Q: The target is a cupin from Halobacteria, possibly one domain of the protein, and the binder is a 93-residue minibinder.

Target sequence: MTLDAGEAVAAHDHPEREIVLYLIEGAIELTLDDEEYDLTAGDIVRFDGRREVSPRAIEPSVALILLAERSSD

Starting design: DNKVRGSYRVPVKNPSASEEFKRRILALLALIFFREFRELPIRDDALIIIRIRGMRIKGGILEIDIEIESNEPEEIYRELLRRAMSELREALQ

Here is the predicted structure of the unmutated complex.
Amino acid sequence: MTLDAGEAVAAHDHPEREIVLYLIEGAIELTLDDEEYDLTAGDIVRFDGRREVSPRAIEPSVALILLAERSSD
Amino acid sequence: DNKVRGSYRVPVKNPSASEEFKRRILALLALIFFREFRELPIRDDALIIIRIRGMRIKGGILEIDIEIESNEPEEIYRELLRRAMSELREALQ
Repeated sequence: MTLDAGEAVAAHDHPEREIVLYLIEGAIELTLDDEEYDLTAGDIVRFDGRREVSPRAIEPSVALILLAERSSD
Repeated sequence: DNKVRGSYRVPVKNPSASEEFKRRILALLALIFFREFRELPIRDDALIIIRIRGMRIKGGILEIDIEIESNEPEEIYRELLRRAMSELREALQ
């Protein structure tokens, strides 16, 4: 995921998934449902995919997003 | 309230103070935490935020300041950090 400064992704979800976001470069404001979290390069977030997520880039940003199905183990 | 902070010192074989080397360590940490998220009994609705507050390399020692914010019990945060740092030490030996 690459975002230009000020660019945002509309709120969306990934039911049945575990989400891990790793911010490689930049700074983002991550909105999960109605809560906001500031992230900078090196930061990692794990959250339930049922949450509505909307990242907004404060500066040019690069992130890795991993979507994993929940294991039964 | 729901925050755990720690400073960790890890020996590093063939260290470099370059920004590229530090980014490689951050990427390694991301992979370690990703694996540990799947190994620990973390609730499906857990929110875990891991912030790297500082990273320095001096004299063959990597010093990392980490803050974890989560809605999980403190014992889960501490075990996550303990496991992650153990794996990092093994990887950087």

How does the binder sit?

A: Its second strand pairs with a target strand, binder I48 and I50 making backbone hydrogen bonds with target R46 and I44. Its first helix lays A30, F33, F34 and F37 over a patch formed by target V20, Y22, I44 and L66.

All structures and effects here come from comparing computed models, not from measurement. Each round mutates the reference, meaning the best binder so far, and is judged against it.

Q: Round 1 changes I to F at position 50 and E to D at position 69. What happens?

A: I50 pairs with target I44, and E69 grazes target Y37. The calculation disfavors the pair. F50 keeps the backbone bond, but D69 loses contact and several helix contacts disappear, suggesting that the helix shifts.

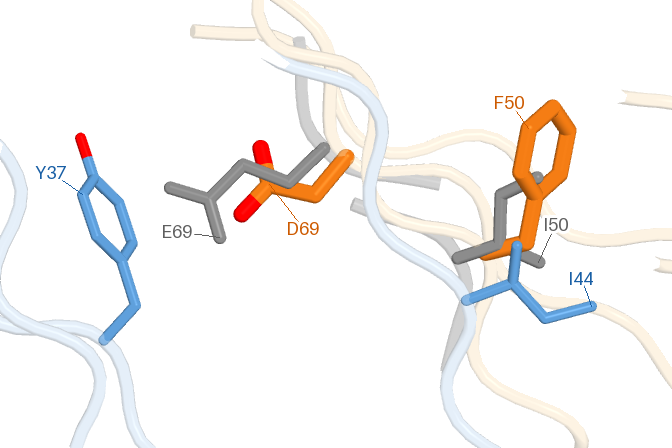
Mutations at binder positions 50 and 69 near target Y37 and I44, with old side chains gray, new ones orange and target residues blue. Dashes in these pictures mark polar contacts in a single prediction; the description keeps to bonds found in a majority of the models.

Q: What about F to Y at position 34 with R to Y at position 38?

A: F34 rests on target V20 and L66, while R38 brushes target E18, A68, E69 and S71. Both are predicted to be tolerated, without gain, so the reference stays. Y34 keeps the same partners, probably because it retains the ring, and Y38 remains peripheral.

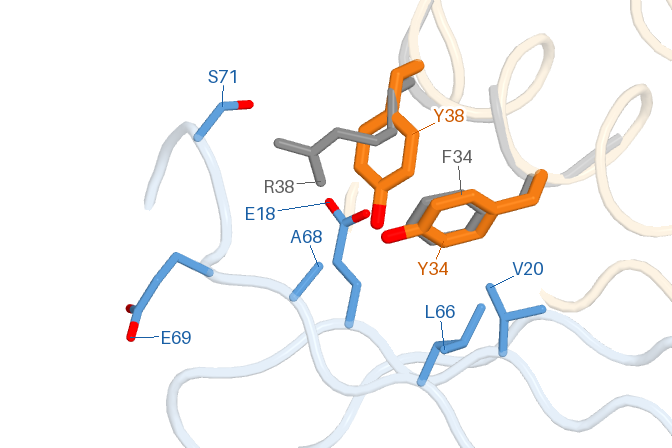
Tyrosines at binder positions 34 and 38, with target E18, V20, L66 and A68.

Q: Round 3 has F to L at position 33, R to E at 43, I to V at 49 and I to Q at 50.

A: F33 and I50 contact target I44, R43 skims target R46, and I49 lies against target Y37 and V45. The predicted effect is neutral. L33 makes less contact, but V49 keeps its partners and Q50 its pairing, plausibly because backbone bonds can survive a side-chain swap.

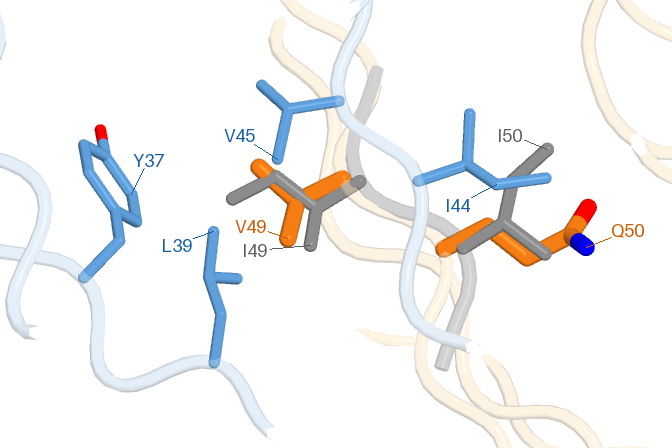
Valine and glutamine at binder positions 49 and 50, with target Y37, I44 and V45.

Q: And R to N at position 23, A to V at 30, D to L at 45 and I to F at 50?

A: R23 grazes target Y22, A30 sits on target Y22 and I44, D45 brushes target R46 and D48, and I50 pairs with target I44. This set is computed to be strongly unfavorable. L45 gains contacts, but binder L26, A27 and F37 lose the same ones as in round 1. The shared F50 is a suspect, though never tested alone.

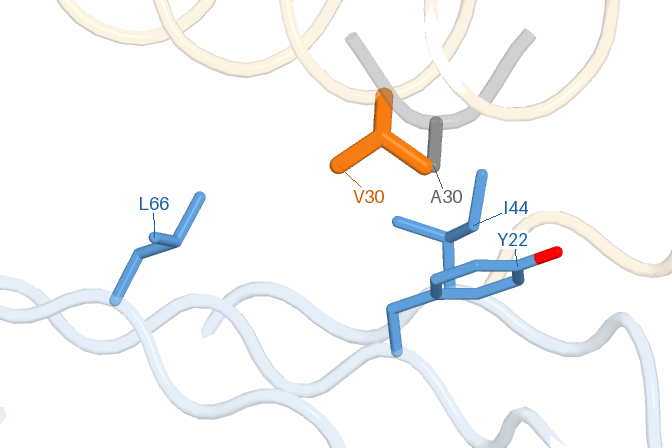
A to V at binder position 30, with target Y22, I44 and L66.

Q: Round 5 makes A to I at position 27, F to Y at 34, D to H at 45 and R to Q at 51.

A: The A27 backbone bonds to target Y22, and R51 contacts target D38 and D43; F34 and D45 sit as before. The predicted effect is negative. Existing contacts persist, I27 adds packing against target Y22 and Q51 bonds to target D43, so the contacts do not explain the decline.

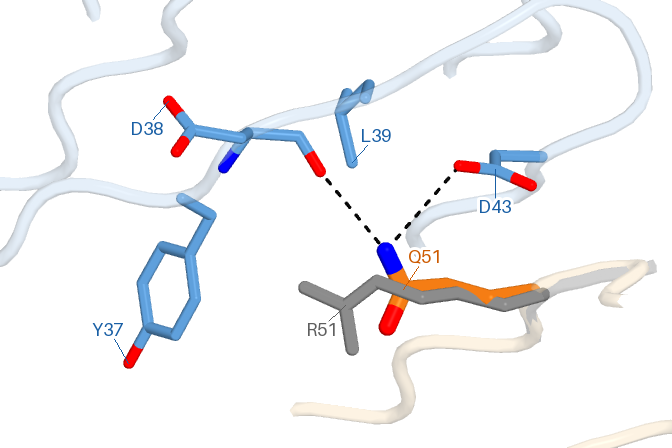
R to Q at binder position 51, with target D38 and D43.

Q: How do A to I at position 30 and F to H at position 34 fare?

A: A30 covers target Y22 and I44, and F34 covers target V20 and L66. The combination is predicted to be damaging. I30 loses target I44, H34 loses target V20, and neighboring helix contacts go too. Polar histidine may suit this greasy patch poorly, or isoleucine, branched near the backbone, may sit awkwardly in the helix.

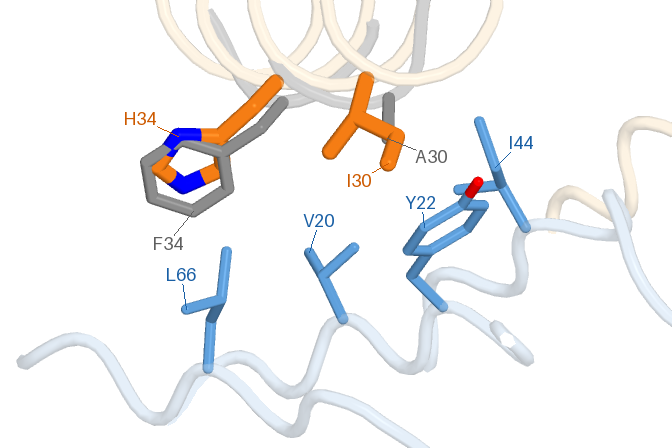
Isoleucine and histidine at binder positions 30 and 34, with target V20, Y22, I44 and L66.

Q: What follows from L to F at position 26 and F to D at position 37?

A: L26 touches target G42, while F37 spans target V20, I44 and R46. The calculation strongly disfavors this pair. F26 adds target Y22, but D37 holds no lasting contact and binder F33 leaves target I44. Trading a large hydrophobic ring for a short, charged group is the likelier cause.

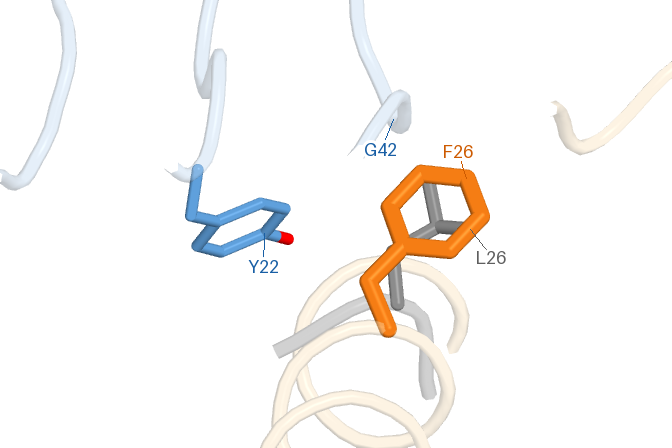
L to F at binder position 26, with target Y22 and G42.

Q: Round 8 combines L to F at position 29, A to L at 30, D to F at 45 and I to P at 50.

A: L29 grazes target I44, which A30 and I50 also contact, and D45 skims target R46 and D48. The predicted effect is strongly negative. The binder cannot be placed reliably, so its new contacts are unknown. Proline lacks a backbone amide hydrogen and could break the strand pairing.

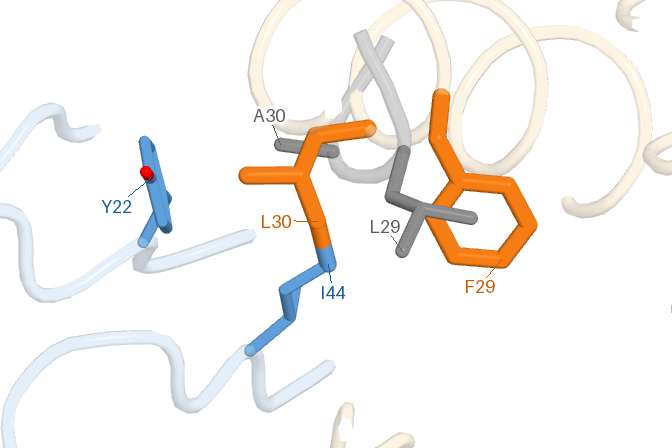
Phenylalanine and leucine at binder positions 29 and 30, with target Y22 and I44.

Q: What about V to I at position 4, L to H at 26, I to V at 50 and I to P at 52?

A: V4 has no lasting contact, L26 and I52 touch target G42, and the I50 and I52 backbones bond to target I44 and D43, respectively. This set is favored by the calculation and becomes the reference. H26 adds target Y22, and V50 now packs against target I44 as well as pairing with it. P52 gives up the backbone bond, but binder R53 gains a hydrogen bond to target T40 and a salt bridge with target D43. Proline may help orient its neighbor, though no mutation can be credited separately.

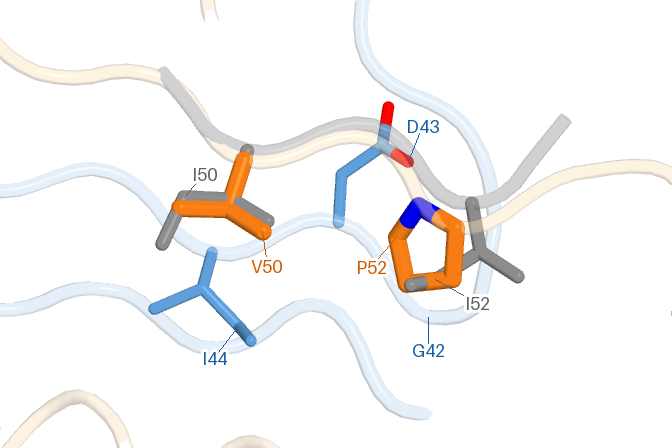
Valine and proline at binder positions 50 and 52, with target G42, D43 and I44.

Q: Round 10 brings A to I at position 27, A to L at 46, I to Q at 49 and E to D at 69.

A: A27 contacts target Y22, the A46 backbone bonds to target R46, I49 covers target Y37 and V45, and E69 grazes target Y37. These mutations are predicted to be severely damaging. Q49 finds polar partners but leaves target Y37, while I27 and L46 lose their backbone bonds. Binder D44 bridges to target R50 but also approaches target D48, so charge repulsion may contribute.

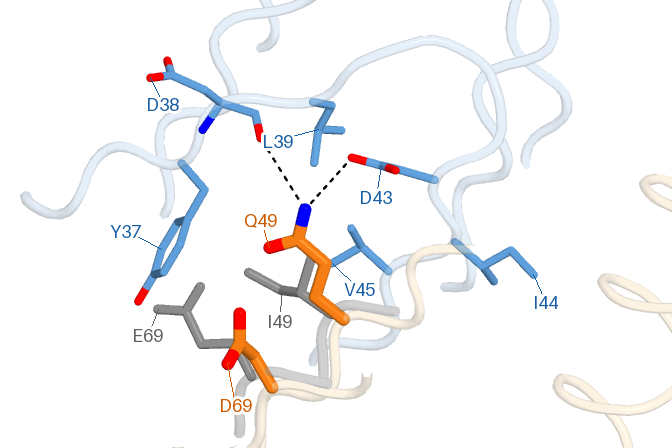
Glutamine and aspartate at binder positions 49 and 69, with target Y37, D38, D43 and V45.

Q: And F to Y at position 33, I to V at 48, R to I at 53 and E to W at 69?

A: F33 rests on target I44, I48 pairs with target R46, R53 engages target T40 and D43, and E69 brushes target Y37. The result is computed to be unfavorable. The other new residues keep their contacts, but I53 has none, and binder F37 slips off target I44. Losing arginine's polar bonds is a plausible cause.

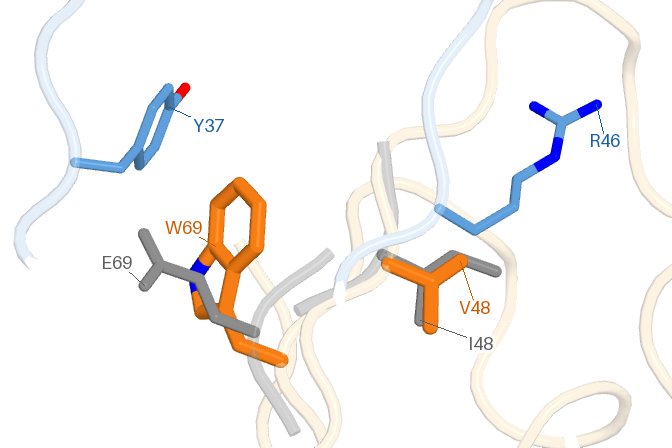
Valine and tryptophan at binder positions 48 and 69, with target Y37 and R46.

Q: Round 12 changes E to S at position 75 and Y to V at position 77.

A: Both lie in the second helix, without stable target contact. The pair is predicted to be advantageous and is carried into the reference. Neither new residue engages the target, so contacts offer no explanation; an effect on the binder's own fold is possible.

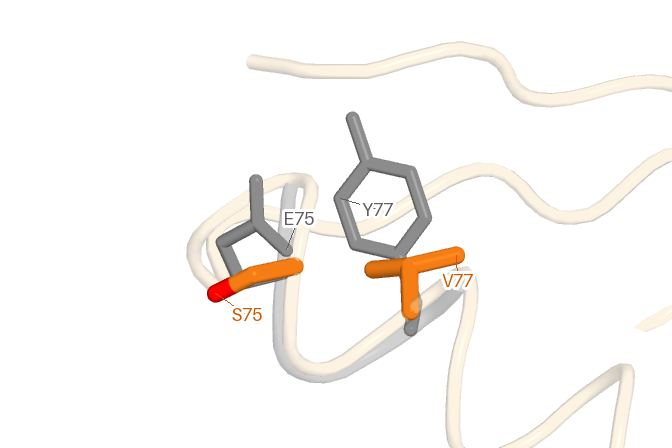
Serine and valine at binder positions 75 and 77, with no target residue close enough to draw.

Q: What of V to I at position 10, E to R at 39, I to F at 48 and R to K at 51?

A: V10 and E39 are off the interface, I48 pairs with target R46, and R51 bonds to the target D38 backbone and forms a salt bridge with target D43. The calculation is indifferent, and the reference stands. F48 adds packing against target R46 while K51 loses those polar bonds, changes that may offset each other.

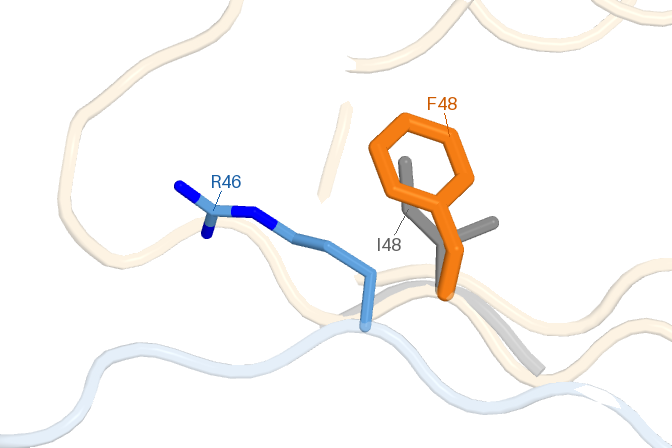
I to F at binder position 48, with target R46.

Q: Round 14 has P to G at position 15, S to D at 16, H to L at 26 and F to Y at 34.

A: P15 and S16 occupy a loop without lasting contacts, H26 touches target Y22 and G42, and F34 covers target V20 and L66. The set is predicted to be tolerated but is not kept. Y34 retains its partners and L26 loses target Y22, suggesting that histidine's extra contact is dispensable.

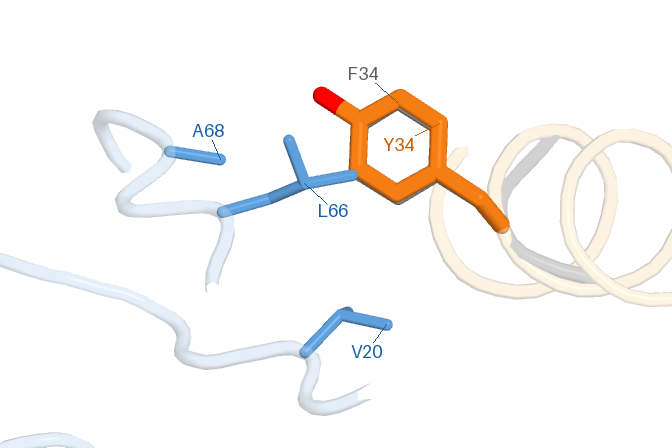
F to Y at binder position 34, with target V20, L66 and A68.

Q: How about F to L at position 34 with D to Y at position 45?

A: F34 lies on target V20 and L66, and D45 skims target R46 and D48. The computed outcome is about level, leaving the reference unchanged. Y45 bonds to target R50, while binder F33 loses target I44. L34 keeps the same packing, so an aromatic ring seems optional there.

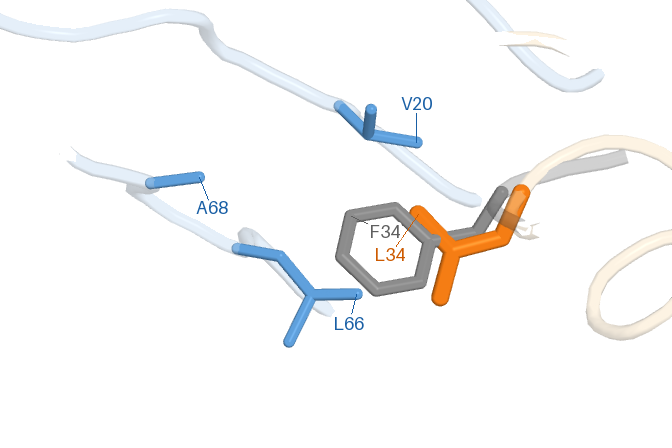
F to L at binder position 34, with target V20, L66 and A68.

Q: And A to L at position 46 with R to N at position 53?

A: The A46 backbone bonds to target R46, and R53 holds target T40 and D43. The pair is disfavored by the calculation. L46 gains backbone bonds to target D48 and R51, but N53 loses contact, and binder R38 loses a salt bridge with target E18. Binder D44 again nears target D48. This echoes rounds 10 and 11, so either mutation could be responsible.

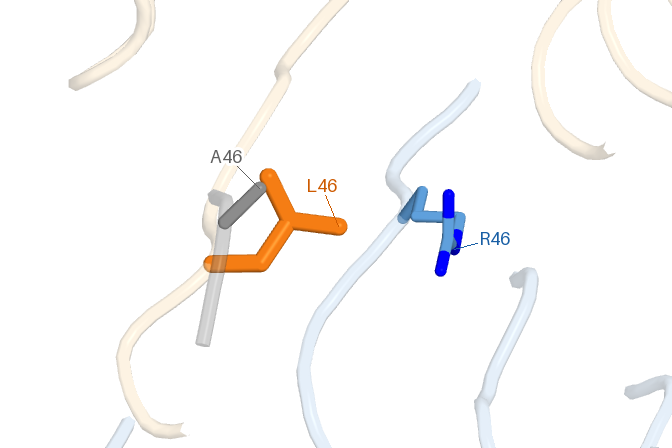
A to L at binder position 46, with target R46.

Q: Round 17 makes A to W at position 30, R to Q at 43, D to R at 45 and A to Q at 46.

A: A30 sits on target Y22 and I44, while R43 and D45 graze target R46 and A46 bonds to it. The predicted effect is neutral, so the reference remains. W30 extends to target V20, L64 and L66, and R45 forms a salt bridge with target D33. Binder A27 and D44 lose their backbone bonds, perhaps cancelling the gains.

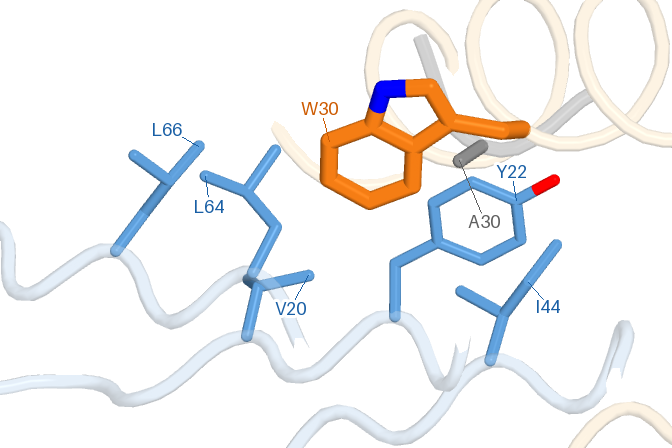
A to W at binder position 30, with target V20, Y22, I44, L64 and L66.

Q: Which design comes out best?

A: The one carrying rounds 9 and 12, with I4, H26, V50, P52, S75 and V77. The calculation favors it over the start and models its interface confidently.

Final design: DNKIRGSYRVPVKNPSASEEFKRRIHALLALIFFREFRELPIRDDALIIVRPRGMRIKGGILEIDIEIESNEPESIVRELLRRAMSELREALQ

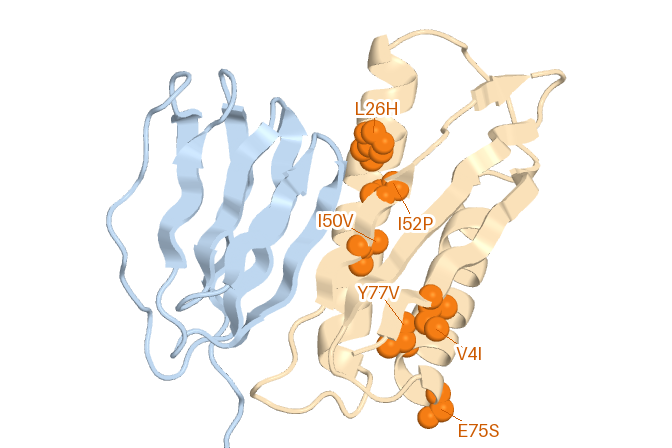
The whole final complex, target pale blue and binder pale orange, with side chains that differ from the start as orange spheres.

Q: What does this target want from a binder?

A: The predictions favor strand pairing beside a hydrophobic helix face. Binder positions 48 and 50 pair with target R46 and I44. Valine at 50 adds packing and glutamine is tolerated, whereas phenylalanine and proline appear only in disfavored sets. Isoleucine or valine at 49 covers target Y37 and V45, and arginine appears preferred at 53, reaching target T40 and D43.

On the helix, the predictions favor keeping F37 and a largely hydrophobic residue at 34, whether phenylalanine, tyrosine or leucine. Alanine suits 27 and 30, although the tolerated tryptophan shows that size alone is no barrier at 30.

They argue against aspartate at 37, histidine at 34, isoleucine at 27, valine, isoleucine or leucine at 30, and leucine at 46, which accompanies binder D44 crowding target D48. Because every round combines mutations, these single-position preferences remain inferences.